Biochemist: The target is a DnaJ domain-containing protein from Myxococcaceae: MDYFELLSLERTAAPGDIKKAFYRESRVYHPDRFFQLESKALKDQVNELYKRVTEAYYVLRDDTKRKKYLTDIAGPDRAQKLRFTDASESETKAAAKKEQEEQIGTHPKGRQFYAQAQKDLESGNPSAAERNLKMALTYEPSNARYKEALAEAQKQTADKSKGDSSFKIR

The starting minibinder is: SKLLKEFLKLSKEFDKLSDKYQKKMEKSDDGDSEEDDIFMDIYIDNRNIVMDTLMKLDEDPDDDEALEDGIIALKNLIRLLKAVQ

A model of the two together, with the target as the first chain:
């Protein structure tokens, strides 16, 4: 069972729903009910379940860990990823660092054109930035950062043209 | 034992207060505040001690050290639940 199933929650549950579900589930393990259990094996199972429910709460409460966990259980390795471990946390940190490093792209030439476009924008030359960003997109057509920068450069080019058009009329 | 009797008495009081608070929590639309996070942290810390006590009592019903720890944790849980009533 994944953490959402342990808490009887939808994967879209809000943070307040997670707290309510944990509190409800933690009460199933009442001291009186636990004390009345007849077998050690059953007590061990209940204690293990309580630990899993507590683990589920802390992972799902944390937005970053919850997002990683959702990705992991939706993927092909779901059975190995039902628990968020120290390895899961290390992978979360590594993935965040890699994503930060790769925000400018994965292809060296795409990164070079992006870097040049950023210099063009700083120099007040959005038309040159636009051209360089189009070149960056030939290497990484799906790069969201390049697309956003292109849209910004196109906006700045249009704003500059409006000012230039005013001068021509006058 | 005297400690076991007190532990069981406090357990019943905790269970009763816990049921009452669950009904209150289920009515609330506001469950995502820093105060709720602090409440949950205190609740979990003391609840873990109670679970540890229960596991130790299963191995040794006369474990007075475990009973003392569990009694303190139950008193903390009862105070917590009364403060939010």
């Amino acid at each position: 069972m994944d953490y959402f199933e342990l808490l009887s929650l939808e994967r879209t549950a809000a943070p307040g729903d997670i707290k309510k579900a944990f509190y409800r589930e933690s009460r199933v393990y009442h001291p009186d009910r636990f004390f009345q259990l007849e077998s050690k094996a059953l007590k061990d199972q209940v204690n293990e379940l309580y630990k899993r429910v507590t683990e589920a709460y802390y992972v799902l409460r944390d937005d970053t860990k919850r997002k990683k966990y959702l990705t992991d259980i939706a993927g092909p390795d779901r059975a190995q990823k039902l628990r968020f471990t120290d390895a899961s946390e290390s992978e979360t940190k590594a993935a965040a660092k890699k994503e930060q490093e790769e925000q400018i792209g994965t292809h060296p030439k795409g990164r070079q054109f992006y870097a040049q476009a950023q210099k063009d924008l700083e120099s007040g030359n959005p038309s040159a930035a636009e051209r360089n960003l189009k070149m960056a997109l030939t290497y990484e057509p799906s790069n969201a950062r390049y697309k956003e920068a292109l849209a910004e450069a196109q906006k700045q080019t249009a704003d500059k043209s409006k000012g230039d058009s005013s001068f021509k009329i006058r | 034992s005297k400690l076991l009797k007190e532990f069981l008495k406090l357990s019943k009081e905790f269970d009763k207060l816990s049921d009452k608070y669950q009904k209150k929590m289920e009515k609330s639309d506001d469950g995502d505040s820093e105060e709720d996070d602090i409440f949950m942290d205190i609740y979990i810390d003391n609840r873990n001690i109670v679970m540890d006590t229960l596991m130790k009592l299963d191995e040794d019903p006369d474990d007075d050290e475990a009973l003392e720890d569990g009694i303190i944790a139950l008193k903390n849980l009862i105070r917590l639940l009364k403060a939010v009533q």

Structural biologist: Every structure and outcome here is a prediction, with no binding measurements behind it.

Biochemist: What do the binder substitutions D36->P, R47->E and E59->I do?

Structural biologist: The modelled interaction is about unchanged, so the starting design remains the reference, our best so far. Position 47 gives up a hydrogen bond to the backbone of target Y29 but makes one to target Y50, still resting against that ring, which may be an even trade. Position 36 only grazes target K19 either way, and position 59 has no lasting partner.

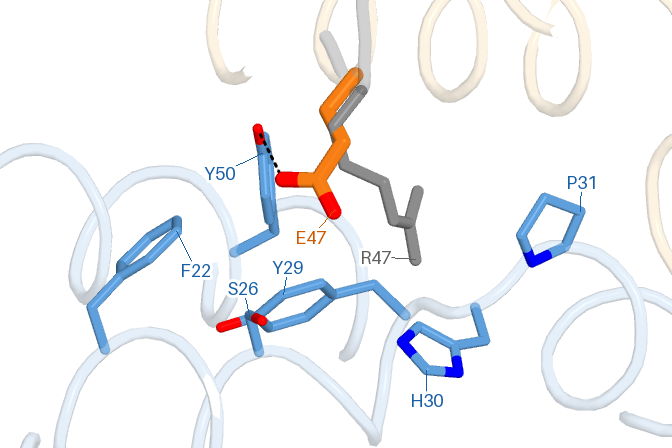
R47->E near target Y29 and Y50, with the old side chain gray, the new one orange and target residues blue. Throughout, dashed lines are the polar contacts of just the one model drawn; the text follows the consensus of the predictions, so the two can differ.

Biochemist: What about D36->T and F39->M, in the second helix?

Structural biologist: This design is predicted to bind better and becomes the reference. Where aspartate hardly reached target K19, threonine lies against it and forms a hydrogen bond. Binder M25 also gains contact with that lysine. Position 39 has no steady contact before or after, so threonine is the likelier contributor, though the two substitutions are not separated.

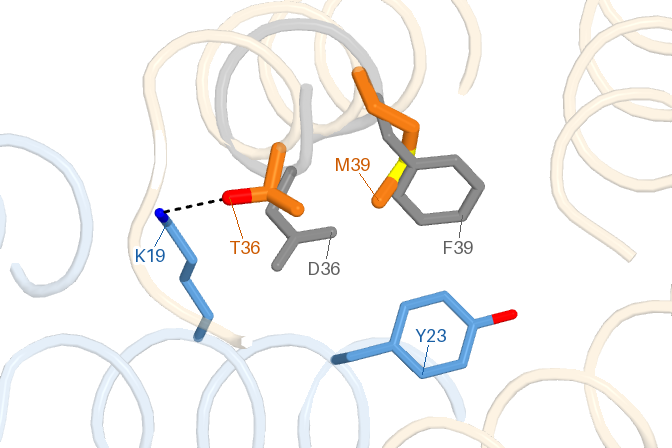
D36->T and F39->M, with target K19 and Y23.

Biochemist: How do L8->E and M25->V fare?

Structural biologist: The modelled interaction gets weaker, and both are dropped. In the first helix, binder L8 rests on target F35, while M25 spans target K19, K20 and Y23. The replacements keep only glancing contacts. Valine probably lacks the reach, and glutamate may be a poor partner for an aromatic face.

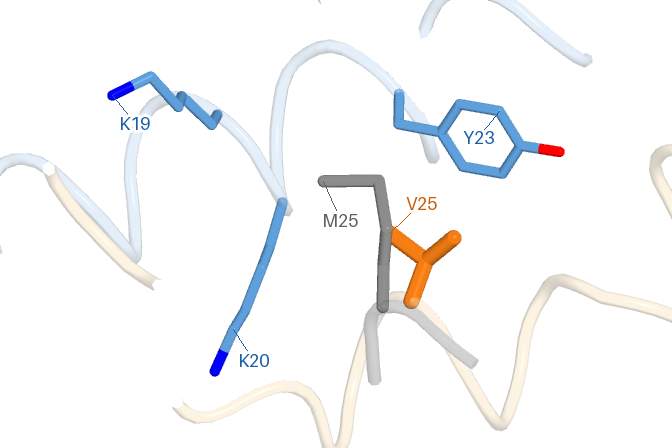
M25->V beside target K19, K20 and Y23.

Biochemist: And K12->T, D32->H, D37->N and Y43->R together?

Structural biologist: That design is far less likely to bind, by the model, so the reference stays. It cannot be placed reliably on the target, leaving only the old contacts to reason from. Binder D32 and D37 form salt bridges with target K19, and binder Y43 nestles against target F22, Y23 and S26. Removing both acids and putting a charge in that aromatic cluster could each hurt. Binder K12 has little contact to lose.

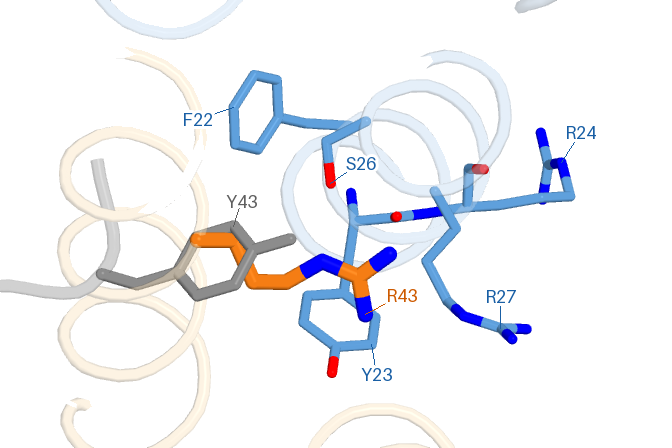
Y43->R overlaid on the earlier design's pose, near target F22, Y23 and S26.

Biochemist: What happens with D32->E and S33->D, in the loop?

Structural biologist: The variant is predicted to bind worse and is set aside. Glutamate at 32 still touches target P15 but loses the salt bridge to target K19, suggesting that length matters as well as charge. Position 33 keeps its backbone hydrogen bond to that lysine.

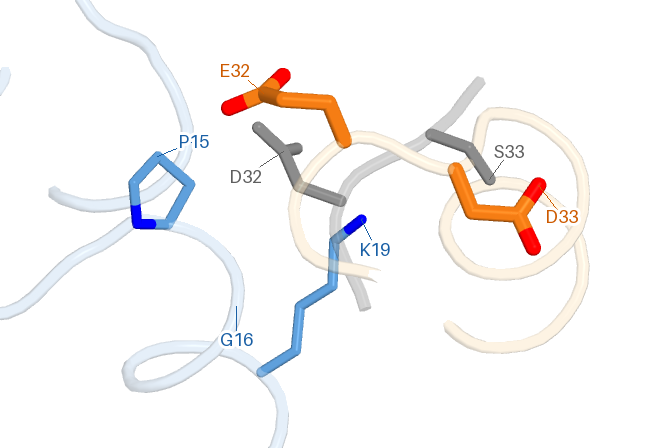
D32->E and S33->D, with target P15, G16 and K19.

Biochemist: The next step combines S11->N, G31->W, N48->V and D58->W. What follows?

Structural biologist: It is expected to be a much weaker binder, and nothing is kept. Both tryptophans find contacts, W31 along target G16, K19 and K20, and W58 along target S39, K40 and K43. But position 58 loses its salt bridge to K43, position 48 its hydrogen bond to target Y50, and position 11 most of its contact with target P31. Binder F7 and L8 also leave target F35. The added bulk may unseat the helices.

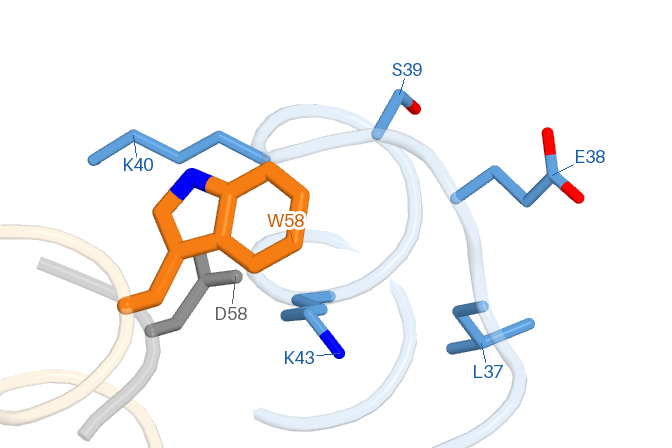
D58->W near target S39, K40 and K43.

Biochemist: What comes of K12->M, D58->P and E59->D?

Structural biologist: Predicted binding is worse, so the reference holds. Proline at 58 gives up the salt bridge to target K43 and, lacking a backbone amide hydrogen, may disturb the second helix. Positions 12 and 59 only skim the target in either form.

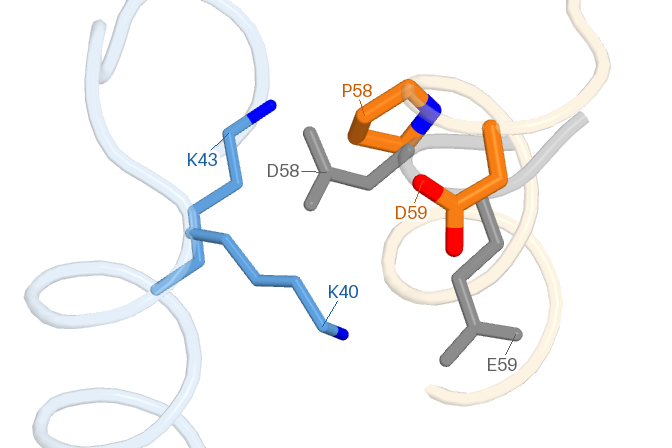
D58->P and E59->D, with target K40 and K43.

Biochemist: And M25->W with M51->E?

Structural biologist: By the model, this variant is less likely to bind, and it is discarded. Binder M51 touches target F34, N47 and Y50, whereas glutamate keeps only Y50, plausibly because a charge suits that largely aromatic patch poorly. Tryptophan retains the partners of M25, but nearby binder G31 loses its backbone hydrogen bond to target K19. Either substitution could be responsible.

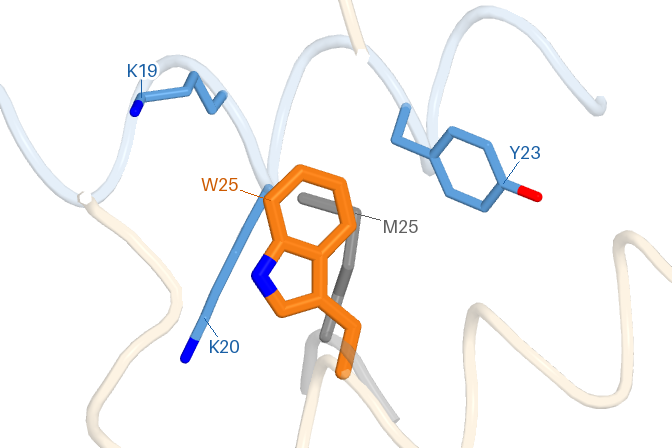
M25->W beside target K19, K20 and Y23.

Biochemist: How about D15->S, D41->Y, M51->Y and L54->S?

Structural biologist: The modelled interaction gets far weaker, with no dependable bound arrangement, so none carries forward. In the reference, binder D41 bonds to target Y58 and R61, and binder L54 covers target P31, F34 and F35. Tyrosine cannot supply the charge, nor serine the nonpolar surface. Changing binder D15, against target H30, and binder M51 may add to the cost.

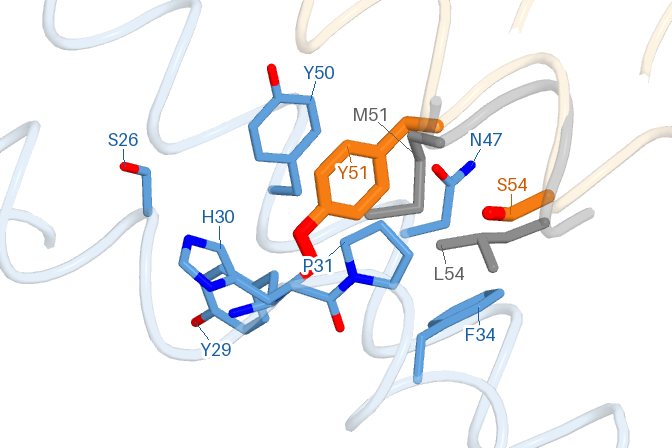
M51->Y and L54->S near target P31, F34, N47 and Y50.

Biochemist: What do L54->E and E59->D give?

Structural biologist: A weaker binder is expected, and the reference is unchanged. Binder D59 gains a salt bridge to target K40, but E54 loses target F35 and sets a charge against target P31 and F34. That mismatch probably outweighs the new ion pair.

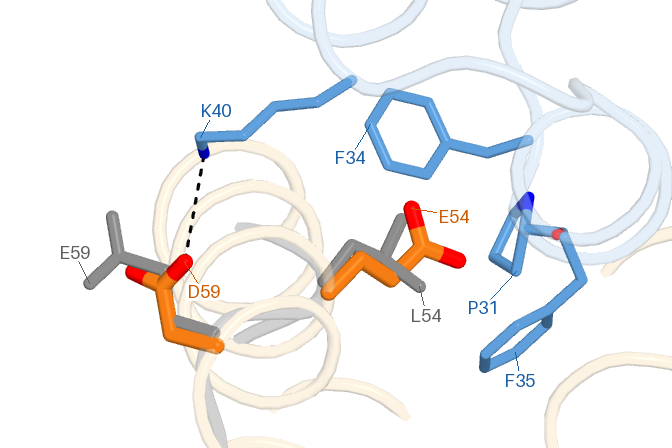
L54->E and E59->D, with target P31, F34, F35 and K40.

Biochemist: And F14->D, D15->P and D19->E, all in the first helix?

Structural biologist: This design is predicted to bind far worse and is left behind. Its placement is too uncertain to read new contacts from. Aspartate removes the ring that lay on target H30 and P31, and proline may kink the helix right beside it. Glutamate at 19 preserves the charge that paired with target R27, though perhaps not the geometry.

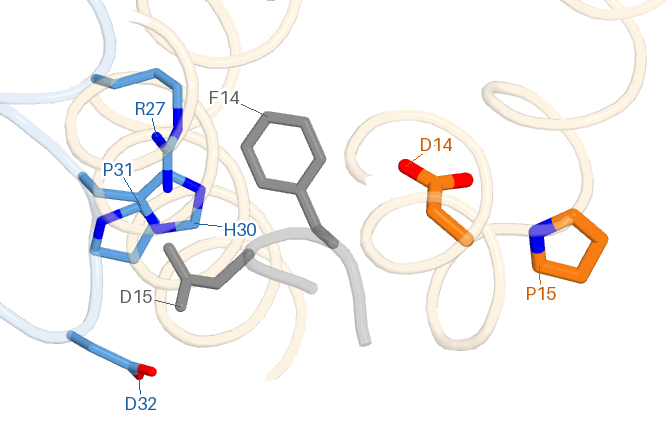
F14->D and D15->P overlaid on the earlier design's pose, near target R27, H30 and P31.

Biochemist: What is the effect of Q22->L, D52->A and L81->H?

Structural biologist: The modelled interaction gets stronger, and all three enter the reference. Leucine cannot make glutamine's hydrogen bond to target R27, but still fits against target Y23, R24 and R27, where the ring and the arginines' carbon chains may welcome a nonpolar partner. From the third helix, H81 hydrogen-bonds to target Y23, which L81 scarcely reached. Position 52 makes no stable contact. The credit cannot be divided among them.

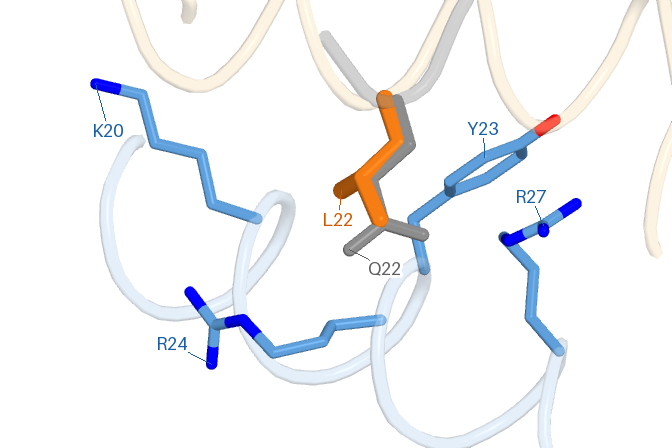
Q22->L among target Y23, R24 and R27.

Biochemist: Then what about L22->M, D37->S, N48->L and L57->E?

Structural biologist: Binding becomes much less likely, by the model, and the reference stands. No trustworthy complex emerges. Serine removes the charge that binder D37 offered target K19, and leucine removes the amide with which binder N48 bonded to target Y50. Those losses are plausible causes, but methionine at 22 or a new charge at 57, close to target F35, could contribute.

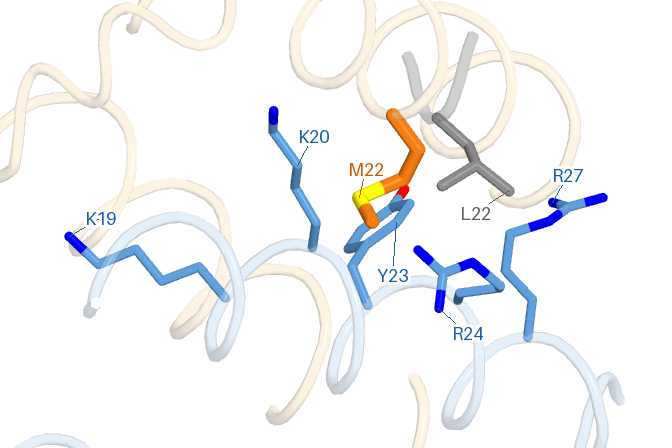
L22->M overlaid on the earlier design's pose, near target Y23, R24 and R27.

Biochemist: How does the step with L8->K, S33->T, R47->M and D58->V turn out?

Structural biologist: It is expected to be a stronger binder and takes over as the reference. Position 47 exchanges hydrogen bonds to the target backbone for packing against target Y29 and H30, keeping Y50. Valine at 58 gives up a salt bridge but touches target F34, K40 and K43. Position 8 still meets target F35, and 33 keeps its backbone bond to target K19. Added nonpolar contact may explain the gain, although no substitution is isolated and binder D15 also acquires a salt bridge to target R33.

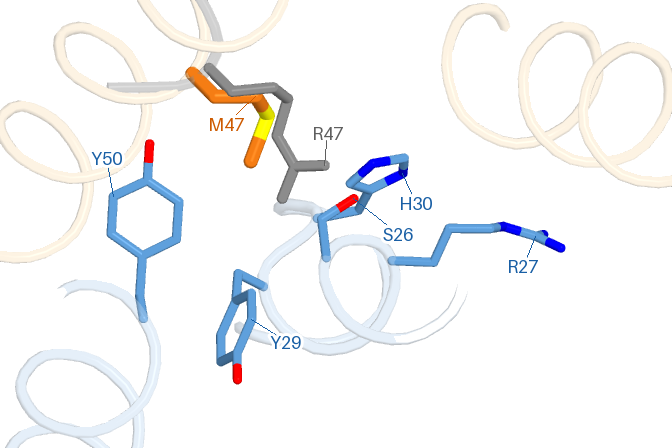
R47->M beside target Y29, H30 and Y50.

Biochemist: And K8->V, M25->D and M51->F?

Structural biologist: This variant is predicted to bind worse and is not adopted. Aspartate at 25 keeps target K20 but loses K19 and Y23, and neighbouring binder E26 loses its salt bridge to target R24. Binder V8 and F51 retain their positions' partners, so suspicion falls mainly on the short, charged residue at 25.

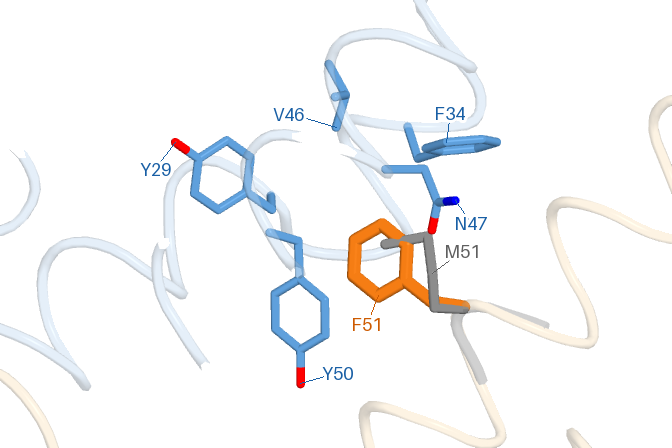
M51->F among target Y29, F34, N47 and Y50.

Biochemist: Which design is best overall?

Structural biologist: The one carrying L8->K, Q22->L, S33->T, D36->T, F39->M, R47->M, D52->A, D58->V and L81->H. It is predicted to bind far better than the start, with a confidently modelled interface.

Its sequence is: SKLLKEFKKLSKEFDKLSDKYLKKMEKSDDGDTEETDIMMDIYIDNMNIVMATLMKLVEDPDDDEALEDGIIALKNLIRLHKAVQ

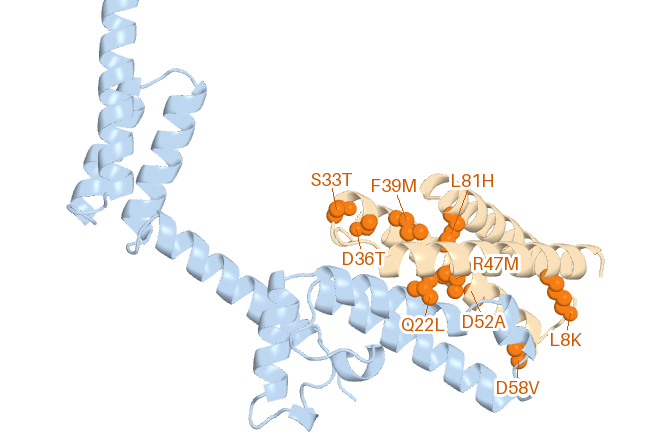
The whole final complex, target pale blue and binder pale orange, with side chains that differ from the start as orange spheres.

Biochemist: So what does this target want from a binder?

Structural biologist: The predictions favor a largely nonpolar face across two helices. Binder L22, M25 and Y43 surround target Y23, while binder I44 meets target F22, Y57 and Y58. Flexible methionines at 47 and 51 suit target Y29 and Y50, and binder F7, L54 and V58 cover the patch formed by target P31, F34 and F35.

Around that face, they favor well-placed polar groups: binder D32, T36 and D37 for target K19, binder D41 for target R61, and binder D19 and E26 for target R27 and R24. Binder N48 and H81 supply hydrogen bonds to target Y50 and Y23.

Because the substitutions come in groups, the warnings are inferences. The predictions favor avoiding acids at binder positions 14, 51 and 54, short or very bulky replacements for M25, prolines at 15 and 58, and the loss of the aspartates that face target K19 and R61.